# Changes to an antibody Fv modelled against yhjB

The target was the HTH-type transcriptional regulator yhjB from Alphaproteobacteria.

Target sequence, possibly a single domain: MLDQVVESWHHPVELHPVMPKPVAGLTVSQERVALLTERQKDVMRMLADGLINKQIAHRLDISVATVKTHIAAAVRRMRAKNRIHAVAMLIRAEGGC

Starting Fv, with the heavy chain (HC) and light chain (LC) each numbered sequentially: VH: QITLKESGPTLVKPTQTLTLTCTFSGFSLSTGGKTVSWIRQPPGKALEWLASIYSLVPNSYNPSLKSRLTVTKDTSKNQVVLTMTNMDPVDTATYYCARQDKGRLAYWGQGTLVTVSS VL: DIQMTQSPSSLSTSVGDRVTITCRASQDIYDSLAWYQQKPGKAPKLLIYDADTLESGVASRFSGSGSGTDFTFTISSLQPEDVATYFCQQILDPPYTFGQGTKLEIK

The two are predicted to dock like this:
Amino acid sequence: MLDQVVESWHHPVELHPVMPKPVAGLTVSQERVALLTERQKDVMRMLADGLINKQIAHRLDISVATVKTHIAAAVRRMRAKNRIHAVAMLIRAEGGC
Amino acid sequence: QITLKESGPTLVKPTQTLTLTCTFSGFSLSTGGKTVSWIRQPPGKALEWLASIYSLVPNSYNPSLKSRLTVTKDTSKNQVVLTMTNMDPVDTATYYCARQDKGRLAYWGQGTLVTVSS
Amino acid sequence: DIQMTQSPSSLSTSVGDRVTITCRASQDIYDSLAWYQQKPGKAPKLLIYDADTLESGVASRFSGSGSGTDFTFTISSLQPEDVATYFCQQILDPPYTFGQGTKLEIK
């Protein structure tokens, strides 16, 4: 869900970024991760654990180009600034041991 | 400065369980993008990868040893633990932990020699 | 499992000579190959990753080439401190297998 900007006419479009409508019991990172397909989650989990594109491609039996496509789509879907930010969001949402 | 150090027993009897601890500093596993691997080397022989420990995906184990290996971590202590059951004299080796980053093992511990003997 | 076959198993040559070591994978590993140097009693030291990329702080006389299944490691001009055992490793798919090593000595 896109963030809603709600401040007055004279402040930046960002304003105060309106948090997406809260889903009970979820953080923002968890909500953003929930937008991903299962394949996108698989790819992003491997990326977050330090696998490189070639290793991910081989493990999933797909091309490196397809891995890059999944990463780009996941970053866009999470509304992350870049892949480093997307990884950080995923770890916050799912990290724990 | 990134460092890793292996600790644990240096002598183990056949059939016993080996437990080795890798203690590291200068990085954390909680920040992502890094993993720790265990590698061993029998005296005068080739290196053998044993396992890699992950946060979000299942750990990877050498299939020839999978039934005997377990790796766990304690991120608050910056430690990874290798457990290997049913030790045999052929398992005598120097055991290393190393950090993998972007597909390469750039940082290694000094290694610890484990001898399996009656 | 991906097998790595390294040759020669040992090599003796003179200071200043060009050294060539080869590594063959049993299947296509693209450029997912690393080269390590190991001196007696020490942990391996990474020299080259992604088949041809020199690790930071490693001398420029070391180089790597190849892709697919056939890989070459080269020392352009052997120095006395290069006496060691050299290993390749495939890093594509577990088990992340190593070559058996090449022991390099100076005549």

All structures and binding effects described here were computed, and none was measured.

## HC p.Gly32Val

HC Gly32, in CDR-H1, only grazed target Ala48 and Ile91. Valine was predicted to be tolerated, and the starting design remained the parent sequence. The new side chain rested against target Val87 and Ile91, and LC Tyr96 gained a hydrogen bond to target Arg59, but these additions brought no evident benefit.

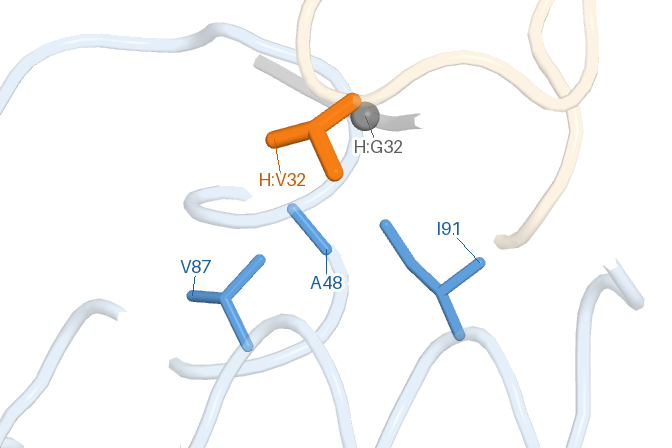
HC p.Gly32Val with target Ala48, Val87 and Ile91; in close-ups the old side chain is gray, the new one orange and target residues blue. Here and below, any dashes link polar atoms that lie close in one sampled model; only those that persist from model to model count as bonds in the text.

## HC p.Leu56Trp

In CDR-H2, HC Leu56 lay against target Arg45, Asp49, Leu90 and Glu94, with its backbone hydrogen-bonded to Asp49. The tryptophan mutant came out behind in the prediction and was dropped. It kept the backbone bond and reached target Ala48 and Ile91 but lost Leu90, while HC Thr35 gained a hydrogen bond to the target Asp49 backbone. The indole may have been too bulky to sit well between these helical segments.

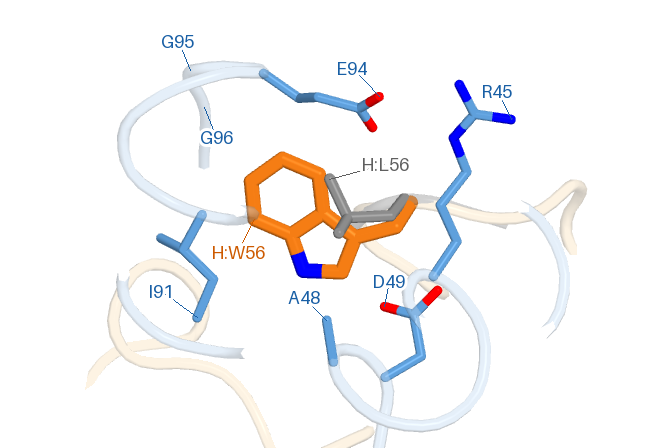
HC p.Leu56Trp among target Arg45, Ala48, Asp49, Ile91 and Glu94.

## LC p.Ser32Ile

LC Ser32 of CDR-L1 made only marginal contact with target Lys54. With isoleucine, the Fv was predicted to bind better, and this mutant became the parent sequence. Isoleucine packed against Lys54, although LC Asp50 lost its salt bridge to that lysine. Covering the lysine's hydrocarbon stem was plausibly worth more than the lost charge pair.

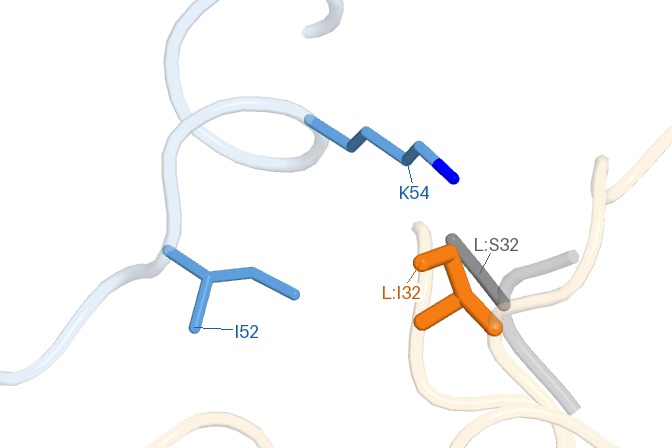
LC p.Ser32Ile beside target Ile52 and Lys54.

## HC p.Ser55Lys

HC Ser55, in CDR-H2, used its backbone to hydrogen-bond to target Asp49. Lysine came out level in the prediction and was not carried forward. The bond persisted, joined by packing against target Ile91 and Gly95 and a hydrogen bond to the Gly95 backbone. The cost of ordering a flexible lysine may have offset those gains.

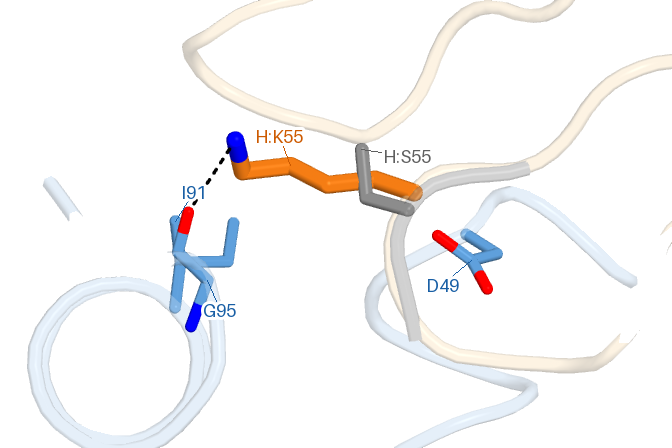
HC p.Ser55Lys with target Asp49, Ile91 and Gly95.

## HC p.Val57Arg

HC Val57 of CDR-H2 touched target Arg45, Met46 and Asp49 and also made a backbone hydrogen bond to Asp49. The calculation strongly disfavored arginine, so valine stayed. No reliable binding arrangement emerged. A long, positive side chain near target Arg45 could have caused both crowding and repulsion.

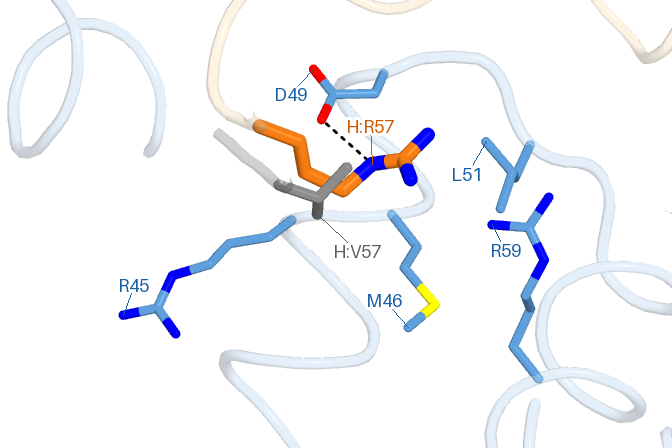
HC p.Val57Arg near target Arg45, Met46, Asp49, Leu51 and Arg59.

## LC p.Leu92Thr

In CDR-L3, LC Leu92 leaned on target His58. Threonine was predicted to be highly damaging and was discarded. The complex was too uncertain for new contacts to be assigned. Being shorter, polar and branched close to the backbone, threonine probably could not reproduce leucine's fit against the histidine ring.

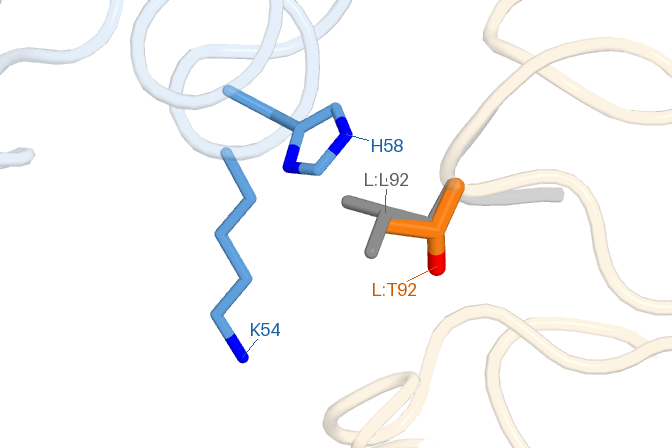
LC p.Leu92Thr with target Lys54 and His58.

## LC p.Ile32Trp

Tryptophan replaced the CDR-L1 isoleucine that covered target Lys54. This mutant fell far behind in the prediction, and LC Ile32 was retained. The Fv could not be placed on the target with confidence. Together with the serine result, this suggested room for a medium-sized nonpolar group but not for a broad, rigid indole.

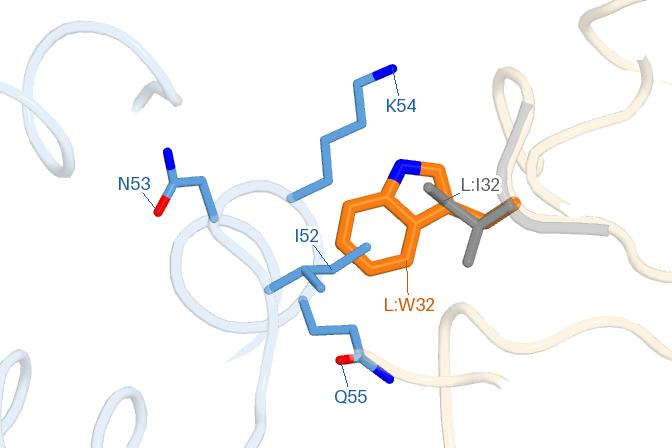
LC p.Ile32Trp, superimposed on the earlier design's pose, with target Ile52, Asn53, Lys54 and Gln55.

## HC p.Ser30Arg

HC Ser30, in CDR-H1, lay just within reach of target Ile91. The change to arginine was predicted to be neutral, leaving the parent sequence as it was. Arginine likewise only brushed Ile91, so the position was probably too peripheral for either side chain to matter much.

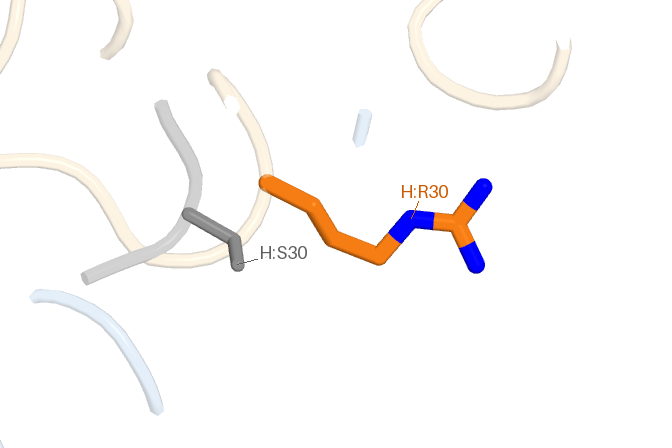
HC p.Ser30Arg, with no target residue near enough to be drawn.

## HC p.Leu56Ser

This change removed the CDR-H2 leucine that contacted target Arg45, Asp49, Leu90 and Glu94. The serine mutant was predicted to bind much worse and was set aside. Its placement on the target was unresolved. Serine could in principle make the same backbone hydrogen bond, so the loss of nonpolar bulk was the likelier cause.

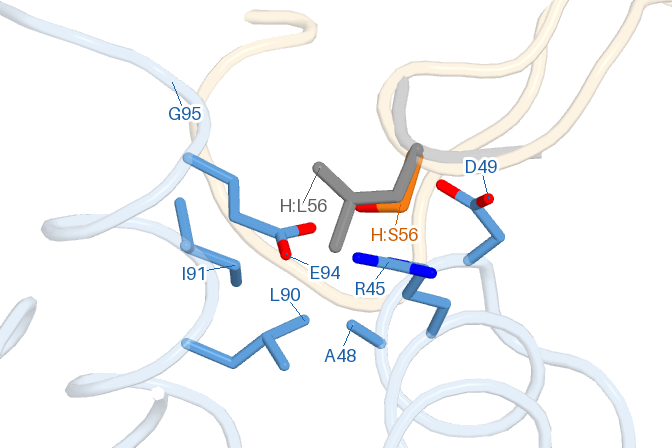
HC p.Leu56Ser among target Arg45, Asp49, Leu90, Ile91 and Glu94.

## HC p.Val57Leu

Leucine lengthened the CDR-H2 side chain that met target Arg45, Met46 and Asp49. The calculation neither favored nor disfavored it, and HC Val57 was kept. Leucine preserved those contacts and the backbone bond, but packing was lost between HC Tyr54 and target Leu51, and between HC Leu56 and target Asp49. The site seemed to accommodate a slightly larger aliphatic residue through small adjustments nearby.

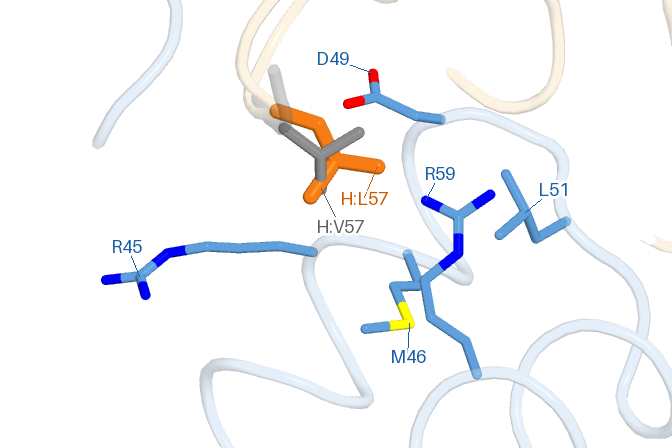
HC p.Val57Leu near target Arg45, Met46, Asp49 and Leu51.

## LC p.Leu92His

Histidine took the place of the CDR-L3 leucine resting on target His58. It was heavily disfavored by the calculation, and the parent sequence stood. No dependable model of the contacts was obtained. As with threonine, a more polar side chain of different shape appeared to be a poor substitute for leucine.

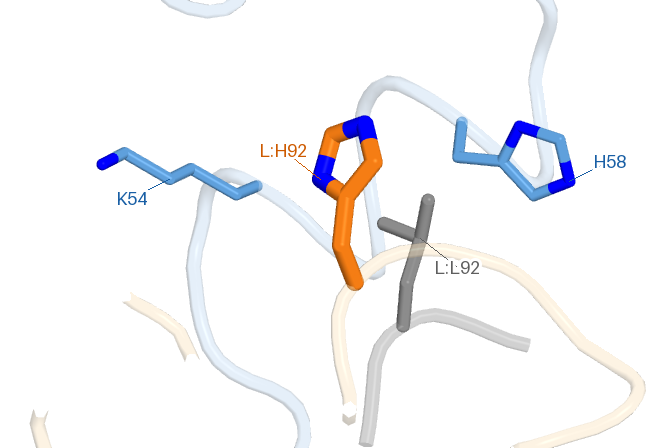
LC p.Leu92His with target Lys54 and His58.

## HC p.Thr35Ser

HC Thr35 of CDR-H1 had only a glancing contact with target Asp49. Serine was predicted to be damaging and was not adopted. It touched Asp49 just as lightly, so the contacts did not explain the result. Threonine's methyl group might have helped to support the antibody's own loops.

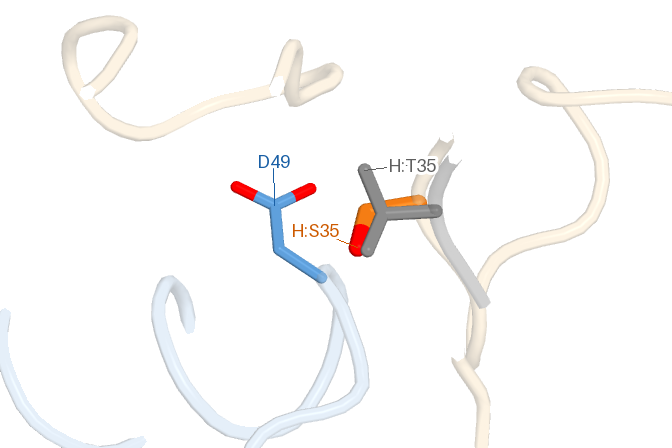
HC p.Thr35Ser beside target Asp49.

## HC p.Leu56Phe

Phenylalanine replaced the CDR-H2 leucine lying against target Arg45, Asp49, Leu90 and Glu94. The change was predicted to be advantageous and joined LC p.Ser32Ile in the parent sequence. HC Phe56 kept leucine's partners and backbone bond and added target Ala48, Ile91 and Gly95, although HC Val57 no longer packed against Asp49. The flat ring probably filled the space between the helical segments more completely.

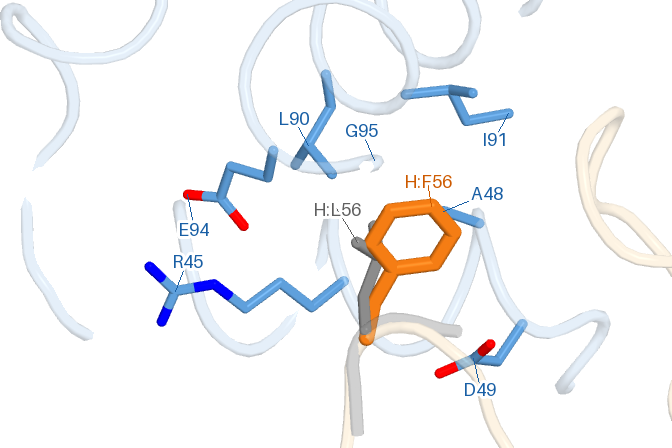
HC p.Leu56Phe among target Arg45, Ala48, Asp49, Leu90, Ile91, Glu94 and Gly95.

## HC p.Gly33Ser

In CDR-H1, HC Gly33 shared a backbone-to-backbone hydrogen bond with target Ala48. The serine mutant was predicted to bind worse, so glycine remained. The Ala48 bond gave way to hydrogen bonds with the side chain and backbone of target Asp49, and HC Thr35 also bonded to that backbone. Adding a side chain may have disrupted a close approach that glycine allowed.

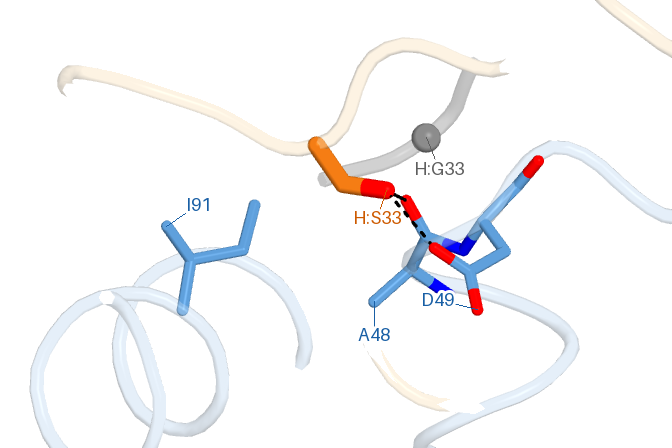
HC p.Gly33Ser with target Ala48, Asp49 and Ile91, the old binder superimposed on the new pose.

## LC p.Leu92Tyr

LC Leu92, a CDR-L3 packing partner of target His58, was changed to tyrosine. The mutant came out far behind in the prediction and was dropped. Tyrosine both packed against His58 and hydrogen-bonded to it, LC Ile32 reached target Ile52, and HC Thr35 bonded to the target Asp49 backbone. These gains did not account for the outcome; the larger ring may have pushed the Fv into a less favorable orientation.

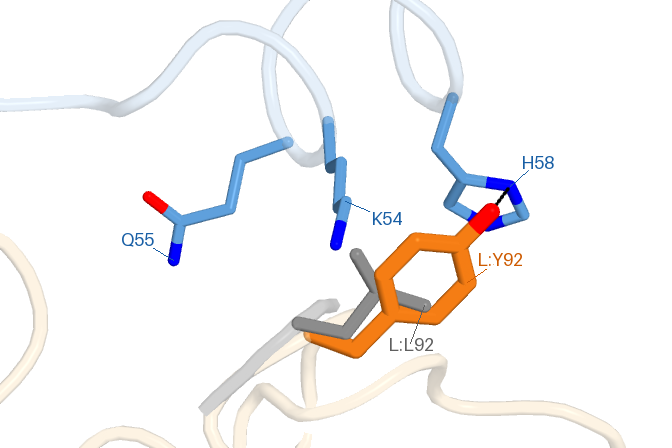
LC p.Leu92Tyr with target Lys54, Gln55 and His58, the old binder superimposed on the new pose.

## LC p.Asp31Gly

LC Asp31 of CDR-L1 formed a salt bridge with target Lys54. Glycine was predicted to be tolerated, with no advantage, and the parent sequence kept aspartate. Glycine had no stable target contact, but the LC Tyr30 backbone gained a hydrogen bond to Lys54. Either that bond compensated, or the salt bridge had perhaps contributed little.

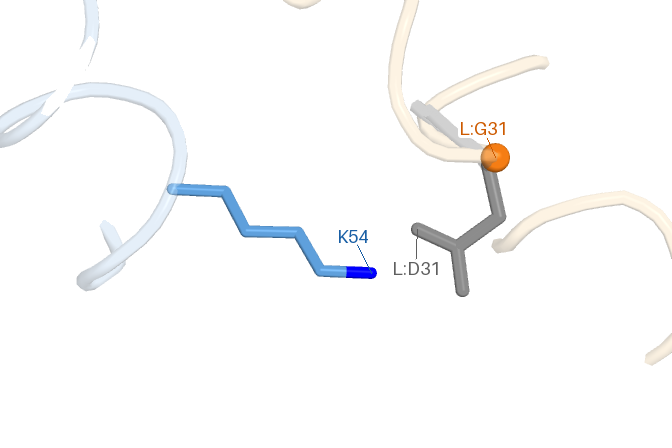
LC p.Asp31Gly beside target Lys54.

## HC p.Phe56Trp

HC Phe56, in CDR-H2, contacted target Arg45, Ala48, Asp49, Leu90, Ile91, Glu94 and Gly95. Tryptophan was strongly disfavored by the calculation, and phenylalanine stayed. The backbone bond and all packing partners except Gly95 survived, and HC Thr35 again bonded to the target Asp49 backbone. So modest a shift hardly explained so large a penalty, but both tryptophan mutants at this position were consistent with a size limit.

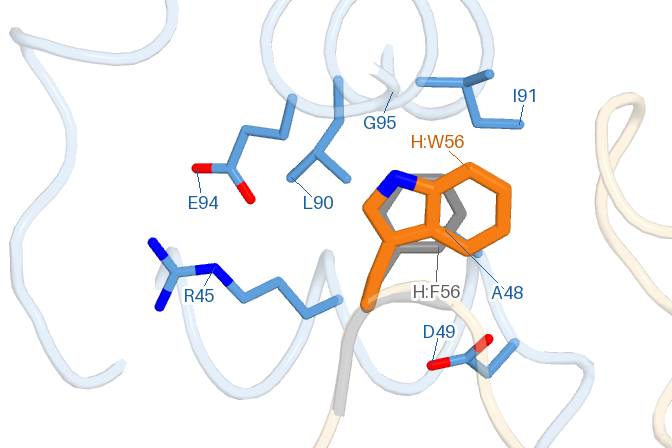
HC p.Phe56Trp among target Arg45, Ala48, Asp49, Leu90, Ile91, Glu94 and Gly95.

## Final sequence

The best design carried LC p.Ser32Ile and HC p.Leu56Phe. It was predicted to bind much better than the starting Fv, and its interface was modelled with moderate confidence.

Final Fv: VH: QITLKESGPTLVKPTQTLTLTCTFSGFSLSTGGKTVSWIRQPPGKALEWLASIYSFVPNSYNPSLKSRLTVTKDTSKNQVVLTMTNMDPVDTATYYCARQDKGRLAYWGQGTLVTVSS VL: DIQMTQSPSSLSTSVGDRVTITCRASQDIYDILAWYQQKPGKAPKLLIYDADTLESGVASRFSGSGSGTDFTFTISSLQPEDVATYFCQQILDPPYTFGQGTKLEIK

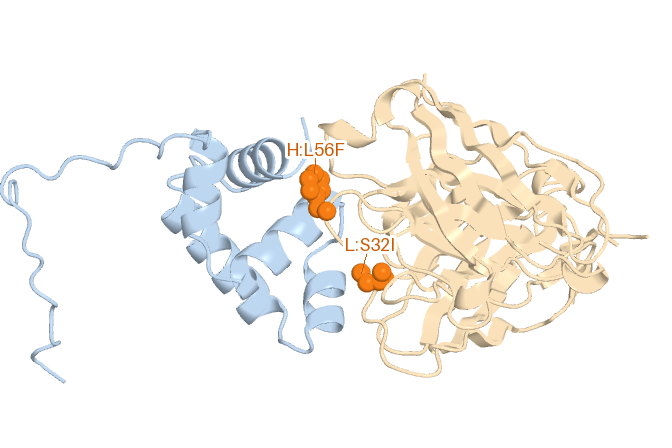
The final complex, with the target pale blue, the binder pale orange and the side chains that differ from the start as orange spheres.

## What the predictions favored

On the heavy chain, the favored design held target Asp49 through the backbone of HC residues 55 to 57, with HC Tyr54 against target Asp49 and Leu51. HC position 56 called for a hydrophobic side chain of fitting size: phenylalanine came out ahead of leucine, and tryptophan and serine behind it. HC position 57 accepted valine or leucine beside target Arg45 and Met46, but not arginine. HC Gly33 and Thr35 were each preferred to serine.

On the light chain, the predictions favored medium-sized aliphatic residues: isoleucine at LC position 32 against target Lys54, and leucine at LC position 92 against target His58. They argued strongly against tryptophan at the former and threonine, histidine or tyrosine at the latter. In the final model, LC Tyr30 and Asp93 added packing against Lys54 and His58 respectively, while the LC Ile91 backbone hydrogen-bonded to target Gln55 and LC Tyr96 to target Arg59.

The changes tried at HC positions 30, 32 and 55 and LC position 31 made little difference. Extra hydrogen bonds were a poor guide, as the one from HC Thr35 to target Asp49 appeared only in disfavored mutants. Overall, the calculation favored preserving the existing backbone hydrogen bonds and fitting nonpolar side chains closely around them without overfilling the space.